Biochemist: The target is the HicB-like antitoxin domain-containing protein from Enterocloster bolteae.

Target sequence: MTFTYPAVFTPHKNDKGYHVTFPDLQCCEADGPDLEDAVEHAREAAYNWLYLEIEEKTFEFPPQTHMEDIRLEEGEFLKHIMVTVKLLPDND

Starting antibody Fv, with heavy (HC) and light (LC) chains each numbered sequentially: VH: EVQLVESGGGLVQPGGSLRLSCAASGFRFRRYAIHWVRQAPGKGLEWVASIITLYGETYYADSVKGRFTISADTSKNTAYLQMNSLRAEDTAVYYCARGSVFYSSHNLFDYWGQGTLVTVSS VL: DIQMTQSPSSLSASVGDRVTITCRASQSIDYKLAWYQQKPGKAPKLLIYSADLLQSGVPSRFSGSRSGTDFTLTISSLQPEDFATYYCQQNYSSSGTFGEGTKVEIK

Modelled complex:
């Protein structure tokens, strides 16, 4: 199953790297030395977040906040991060 | 309220063994890696061992590799540090700490316990 | 192993002073640098992560910065509660090495 969440990208001052946060995924964060790495690290962090919900069988997947409802500070921008996680019922 | 409570410290002779416990409460245990960090009297902080509770992966400082074993029991929200072949230089306050497994670097220690003293002396 | 060289080892300052503490990494660690505060007899407390981000509940007088492999913790106006020992820590590798610490003392 594929999940999509908006992620806030905050540039590090005087440098090329980004810090990434997820408004809808509590305590889910990433950092990368450039945009490509920051996106990949964000995908990995979100994958782990969603994977734990599946493994613990809570299946509490937060609704996606609309991008227009997310307030950004100067220099910040949004990207949708897409994650594919296998959702199976209990197998024998 | 988040709590990490260390126990099991004490006085032990060189070559002896001790098992430390880190009892966690107030948060979802499997969302966090658990770490042991020690501080010898009057000295700085030294990372000792980590367990990534989500996958069960373990990591050790070279100074303790082969002598110490970190483990976790998720049903009890408790991590353990089994310390064998103890030496005088292992004398320290041992802290447990947590780091979110949802951060791309899980060894960011966002909460620490109060510590438990281990003294290795004849 | 990634070595973290922290300086100075100690400093004396007065309330209201601007205090600067530095750490140098032996290799590139991107932004994976944290700063901790420790008061005597207490556990460390996270102040700064990702080199320049404030942890929740930390006063804005604390700030962090990076220039290549050089990292700086700044206290813009030292308060009585800021007299403590400060540690940097790289969290780029699984080993998570700390600097030697900087003791900030009352002048």
């Amino acid at each position: 199953m594929t999940f999509t969440y908006p992620a806030v990208f905050t540039p590090h001052k005087n440098d090329k790297g980004y810090h990434v946060t997820f408004p809808d995924l509590q305590c889910c964060e990433a950092d990368g030395p450039d945009l490509e790495d920051a996106v990949e690290h964000a995908r990995e962090a979100a994958y782990n977040w969603l994977y734990l919900e599946i493994e613990e069988k809570t299946f509490e997947f937060p609704p996606q906040t609309h991008m227009e409802d997310i307030r950004l500070e100067e220099g910040e921008f949004l990207k949708h991060i897409m994650v594919t996680v296998k959702l199976l019922p209990d197998n024998d | 309220e988040v709590q990490l409570v260390e126990s099991g410290g004490g006085l032990v002779q060189p070559g002896g063994s001790l098992r430390l416990s880190c009892a966690a409460s107030g948060f979802r245990f499997r969302r966090y890696a658990i770490h042991w960090v020690r501080q010898a009297p009057g000295k700085g902080l030294e990372w000792v061992a980590s367990i990534i509770t989500l996958y069960g992966e373990t990591y050790y400082a070279d100074s303790v590799k082969g002598r110490f074993t970190i483990s976790a029991d998720t049903s009890k929200n408790t991590a353990y540090l089994q310390m064998n072949s103890l030496r005088a230089e292992d004398t320290a306050v041992y802290y447990c700490a947590r780091g979110s497994v949802f951060y791309s670097s899980h060894n960011l220690f966002d909460y620490w316990g109060q510590g438990t003293l281990v003294t290795v002396s004849s | 192993d990634i070595q973290m060289t922290q300086s100075p080892s100690s400093l004396s300052a007065s309330v209201g002073d601007r205090v600067t503490i530095t750490c140098r990494a032996s290799q590139s660690i991107d932004y994976k640098l944290a700063w901790y505060q420790q008061k005597p007899g207490k556990a460390p407390k996270l102040l700064i992560y990702s080199a320049d981000l404030l942890q929740s509940g930390v006063p804005s007088r604390f700030s962090g910065s990076r220039s290549g492999t050089d990292f700086t913790l700044t206290i813009s106006s030292l308060q009585p509660e800021d007299f403590a020992t400060y540690y940097c820590q790289q969290n780029y590798s699984s080993s998570g090495t700390f600097g030697e610490g900087t003791k900030v003392e009352i002048k």

Structural biologist: Every structure and effect here is a computer prediction, with nothing measured at the bench.

Biochemist: What happens with HC L54->I, HC F102->K and LC Y49->I?

Structural biologist: The predicted effect is strongly negative. In the parent, our starting design, HC F102 in CDR-H3 nestles against target C28, N48, W49 and L52, and its backbone hydrogen-bonds to that of E29. HC L54 touches target N48 and L52, while framework residue LC Y49 meets target H19 and hydrogen-bonds to E29. The new design cannot be placed reliably, so its contacts are unknown.

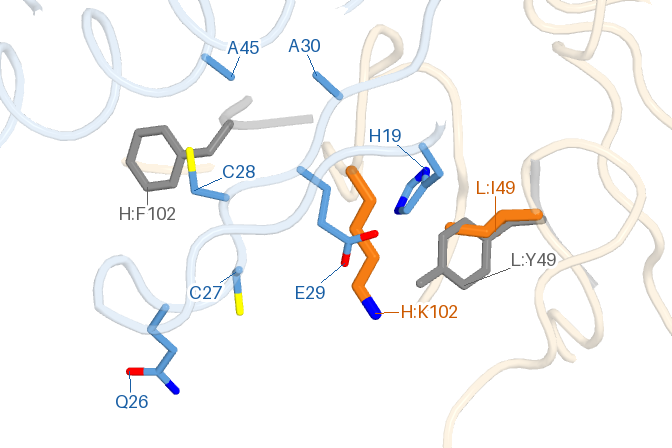
HC F102->K and LC Y49->I are overlaid on the parent's pose near target H19, C28 and E29, with old side chains gray, new ones orange and target residues blue. Here and below, any dashes link polar atoms that lie close in one sampled model; the text counts only contacts that most of the models share.

Biochemist: And HC F102->K alongside HC L54->F and HC V101->G?

Structural biologist: This design has a negative predicted effect, again without a dependable pose. HC V101 has no stable target contact to lose, though glycine could loosen CDR-H3. Both designs put a charged lysine at a largely nonpolar patch, a plausible cause that neither isolates.

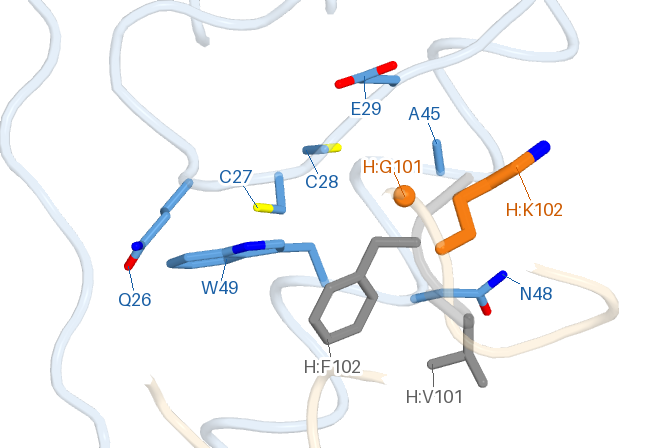
HC F102->K and HC V101->G appear with target C28, E29, N48 and W49.

Biochemist: What about LC L53->R alone, in CDR-L2?

Structural biologist: The predicted effect is positive, and this becomes the parent. Leucine and arginine both rest against target H19, so the contacts don't explain the gain. A positive charge may suit the neighborhood of acidic target E29, but no salt bridge appears.

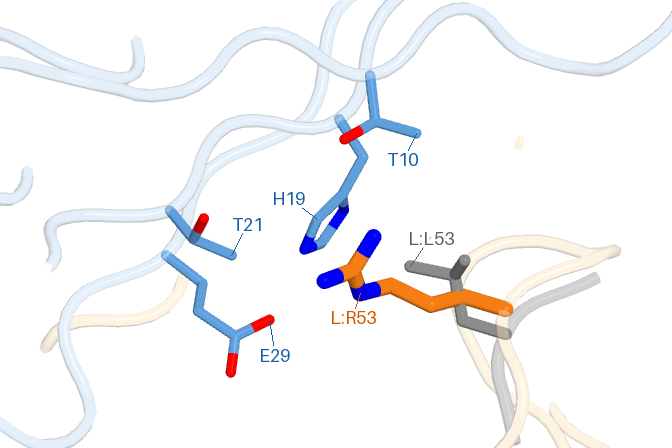
LC L53->R is shown beside target T10, H19, T21 and E29.

Biochemist: How does HC L54->F do by itself?

Structural biologist: It is about neutral in the prediction, so the parent stays. This CDR-H2 position keeps its contact with target L52 and trades N48 for E55, farther along the helix. There seems to be room for a ring, with no clear benefit.

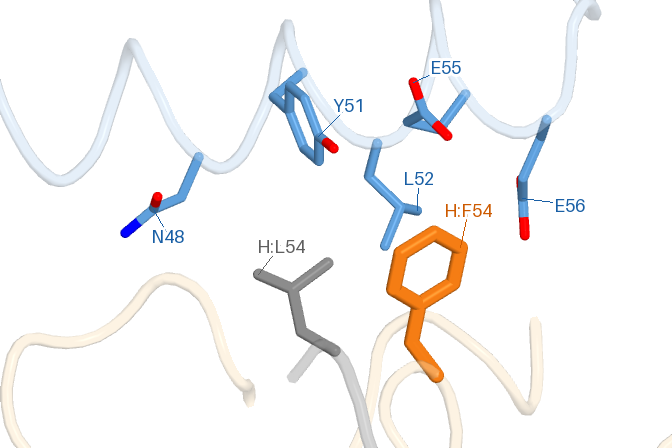
HC L54->F is drawn with target N48, L52 and E55.

Biochemist: Suppose we combine HC Y32->L, HC L54->V and HC Y103->S.

Structural biologist: The predicted effect is negative. HC 32 loses its faint contact with target C27, and HC V54 only grazes target L52. Where HC Y103 lies against target E29, serine merely brushes C27 and E29. LC D52 gains a hydrogen bond to the target K13 backbone, but the smaller side chains together probably give up too much packing.

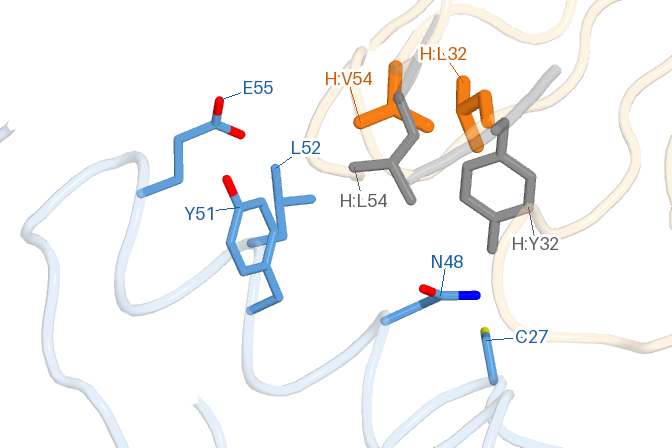
HC L54->V and HC Y32->L are shown with target C27, N48 and L52.

Biochemist: What do HC R30->G, HC F102->L and LC R53->I give?

Structural biologist: A negative predicted effect. Glycine removes the salt bridge from HC 30 to target E55. Leucine at HC 102 still reaches target N48 and W49, but loses C28, L52 and the backbone bond to E29. HC S100 also loses its hydrogen bond to the target C27 backbone, while LC I53 stays against target H19. Any of the swaps could contribute.

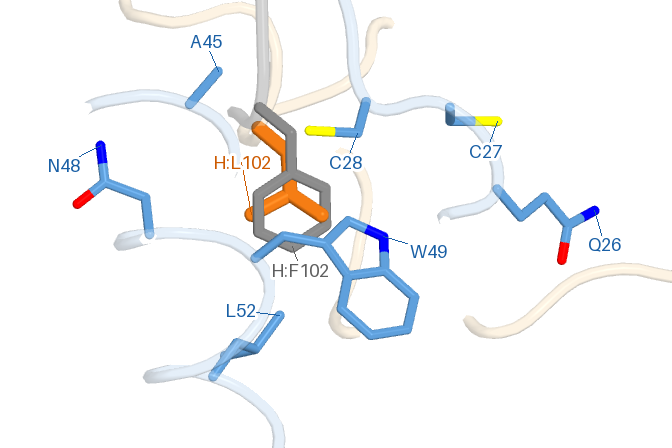
HC F102->L appears among target C28, N48, W49 and L52.

Biochemist: And HC F102->K with LC D30->N and LC R53->L?

Structural biologist: Here the predicted effect is strongly negative. The antibody shifts on the target, leaving HC K102 skimming target P23 and D24, and LC L53 just reaching target R71. LC 30 moves from target P33 to E73 and E76. Contacts with target C27, E29 and D15 are lost too, so the disruption extends beyond the swapped residues.

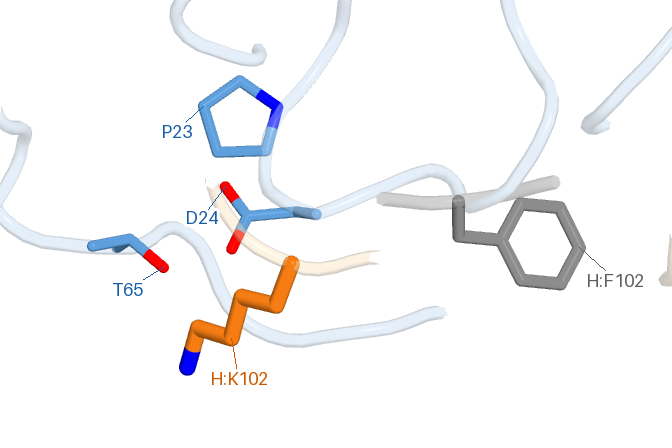
HC F102->K is shown near target P23, D24 and T65, with the parent overlaid on this design's pose.

Biochemist: What does HC F102->K do on its own?

Structural biologist: Its predicted effect is negative. Lysine lies against target E29 and gives up the ring's contacts with C28, N48, W49 and L52. HC L54 comes off target L52, and HC S100 loses its bond to target C27. New hydrogen bonds to the target backbone at W49 and K13 don't compensate. Burying a charge is costly, which probably makes lysine a poor substitute here.

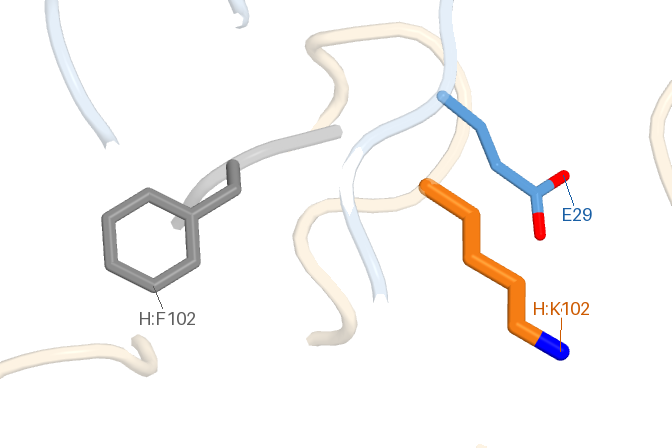
HC F102->K is drawn beside target E29, with the parent superimposed on this design's pose.

Biochemist: How about LC S50->T, in CDR-L2?

Structural biologist: The predicted effect is roughly neutral, and the swap isn't kept. Serine hydrogen-bonds to target H19 and D31, both on strands, whereas threonine, with its extra methyl, packs against them. The two kinds of contact may be worth about the same.

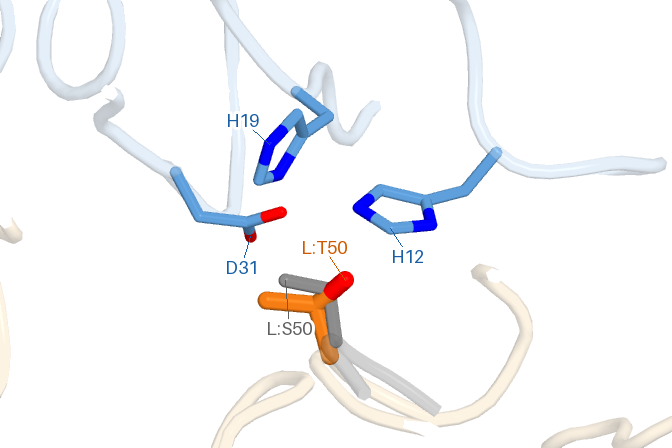
LC S50->T appears with target H12, H19 and D31.

Biochemist: What comes of HC L54->F, HC H106->Y and LC Y31->F?

Structural biologist: Together they have a positive predicted effect, and all enter the parent. LC F31 in CDR-L1 keeps tyrosine's packing against target loop residues H12, D15, G17 and P33, without the hydrogen bond to D15. HC F54 again meets target L52 and E55, and HC 106 has no lasting contact before or after. Since HC L54->F alone is neutral, the other swaps or the combination presumably matter, but the contacts don't show how.

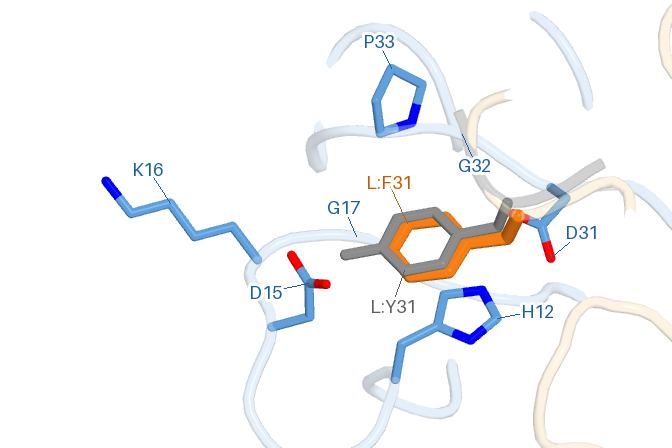
LC Y31->F is shown among target H12, D15, G17 and P33.

Biochemist: And HC I34->M with LC S50->T and LC N91->D?

Structural biologist: The predicted effect is positive, making this design the parent. LC T50 packs against target H19 and D31, keeping serine's hydrogen bond to H19 but not the one to D31. Neither HC 34 nor LC 91 steadily touches the target in either form. They might influence loop shape, but no single swap can take the credit.

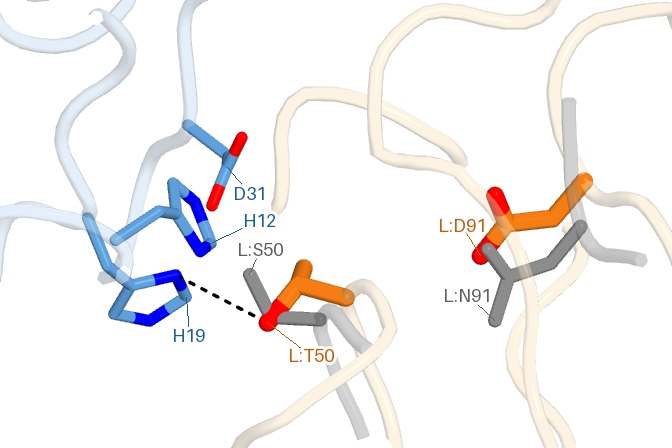
LC S50->T and LC N91->D are drawn with target H12, H19 and D31.

Biochemist: What about HC Y103->L, LC Y49->L and LC R53->M?

Structural biologist: That combination has a large negative predicted effect. LC L49 loses tyrosine's hydrogen bond to target E29 and hardly reaches H19 or E29. HC L103 still contacts target E29, and LC M53 spreads over target T10, H12 and H19. Losing LC Y49 is a tempting explanation, but the favorable arginine goes at the same time, and LC D30 slips off target P33.

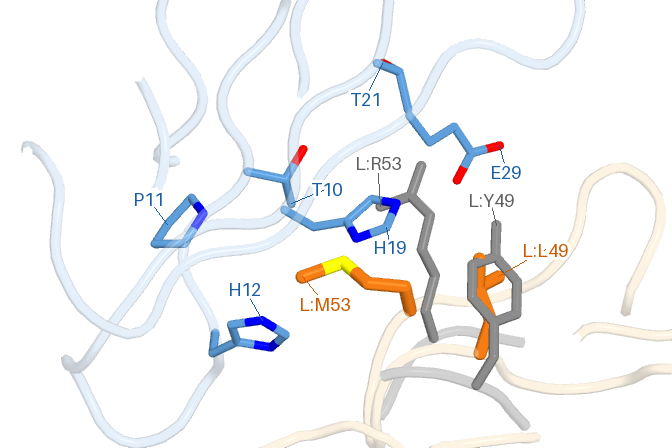
LC R53->M and LC Y49->L appear beside target T10, H12, H19 and E29.

Biochemist: How do HC Y103->H, LC F31->W and LC T50->S fare?

Structural biologist: They come out about neutral in the prediction, leaving the parent unchanged. HC H103 keeps the contact with target E29. LC W31 retains target H12 and D15 but exchanges G17 and P33 for K16, hydrogen-bonding to its backbone. LC S50 regains its bond to target D31. Further hydrogen bonds form elsewhere without a net gain, perhaps because they replace bonds to water.

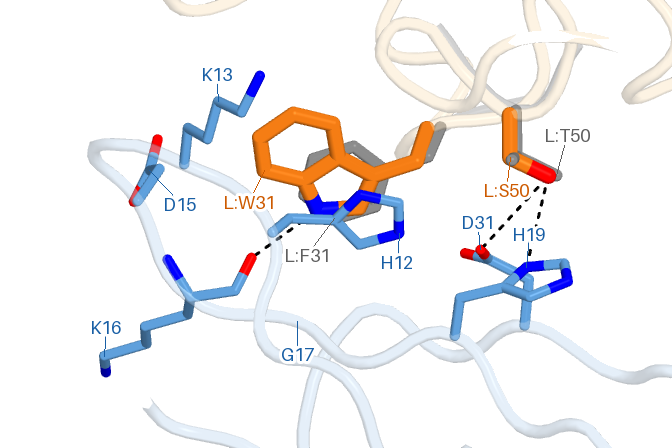
LC F31->W and LC T50->S are shown with target H12, D15, K16, H19 and D31.

Biochemist: And LC G96->A, in CDR-L3?

Structural biologist: The predicted effect is essentially neutral, so glycine stays. Neither residue makes a persistent target contact, and the loop apparently tolerates the methyl group.

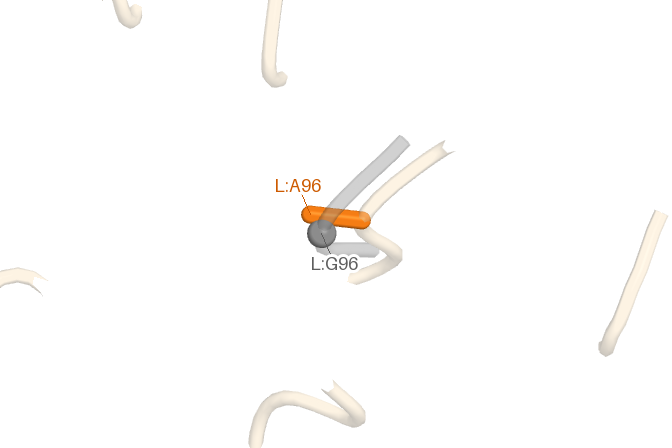
LC G96->A is shown with no target residue near enough to draw.

Biochemist: What happens with HC R28->K, HC F102->P and LC R53->N?

Structural biologist: The predicted effect is strongly negative, and no trustworthy pose emerges. In the parent, HC R28 forms salt bridges with target E53 and E56, HC F102 covers target N48, W49 and L52, and LC R53 touches target H19. Proline removes the aromatic ring and constrains the backbone, which could distort CDR-H3, though its share of the loss is unknown.

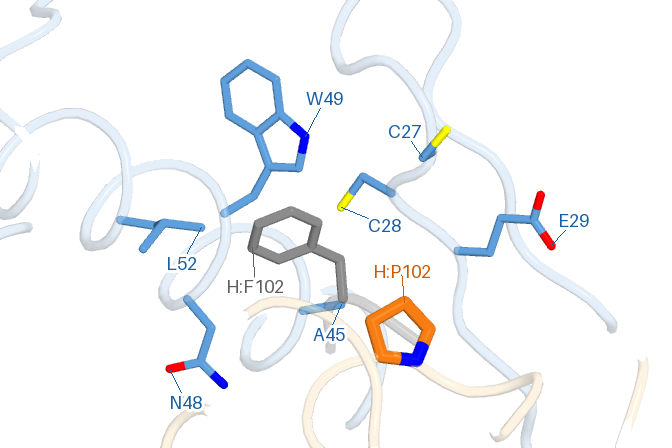
HC F102->P is drawn near target E29, N48, W49 and L52.

Biochemist: Which design is best overall?

Structural biologist: The one carrying HC I34->M, L54->F and H106->Y, with LC Y31->F, S50->T, L53->R and N91->D. Relative to the start, the predicted effect is strongly positive, and the interface is modelled with confidence.

Its sequence is: VH: EVQLVESGGGLVQPGGSLRLSCAASGFRFRRYAMHWVRQAPGKGLEWVASIITFYGETYYADSVKGRFTISADTSKNTAYLQMNSLRAEDTAVYYCARGSVFYSSYNLFDYWGQGTLVTVSS VL: DIQMTQSPSSLSASVGDRVTITCRASQSIDFKLAWYQQKPGKAPKLLIYTADRLQSGVPSRFSGSRSGTDFTLTISSLQPEDFATYYCQQDYSSSGTFGEGTKVEIK

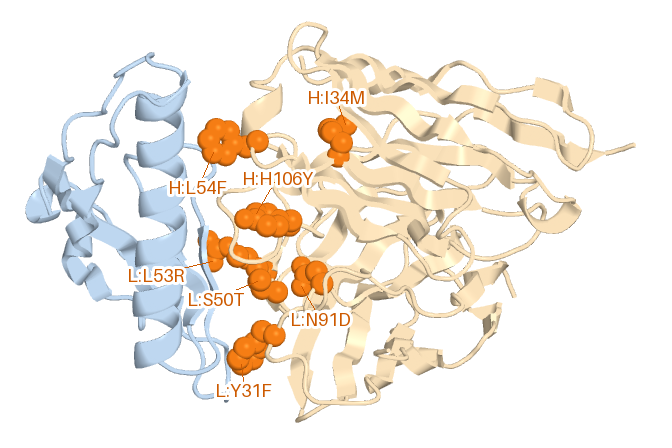
The whole complex shows the target in pale blue and the antibody in pale orange, with side chains that differ from the start as orange spheres.

Biochemist: So what does this target want from a binder?

Structural biologist: On the helical face, the predictions favor phenylalanine at HC 102 against target N48, W49 and L52, with leucine or phenylalanine at HC 54 beside it. HC R28 and R31 pair with the acidic edge at target E53, and HC R28 also with E56, though neither is tested alone.

On the strands around target H19, E29 and D31, they favor arginine over leucine at LC 53. The best-ranked designs also have tyrosine at LC 49, serine or threonine at LC 50 and an aromatic ring at HC 103. The target loop around H12 and D15 takes an aromatic at LC 31, supported by a hydrogen bond from LC D52 and a salt bridge from LC R66.

The predictions argue most directly against lysine at HC 102. Leucine or proline there, losing the tyrosine at LC 49, and shrinking several contact residues at once also look unfavorable, although that evidence comes only from combined swaps.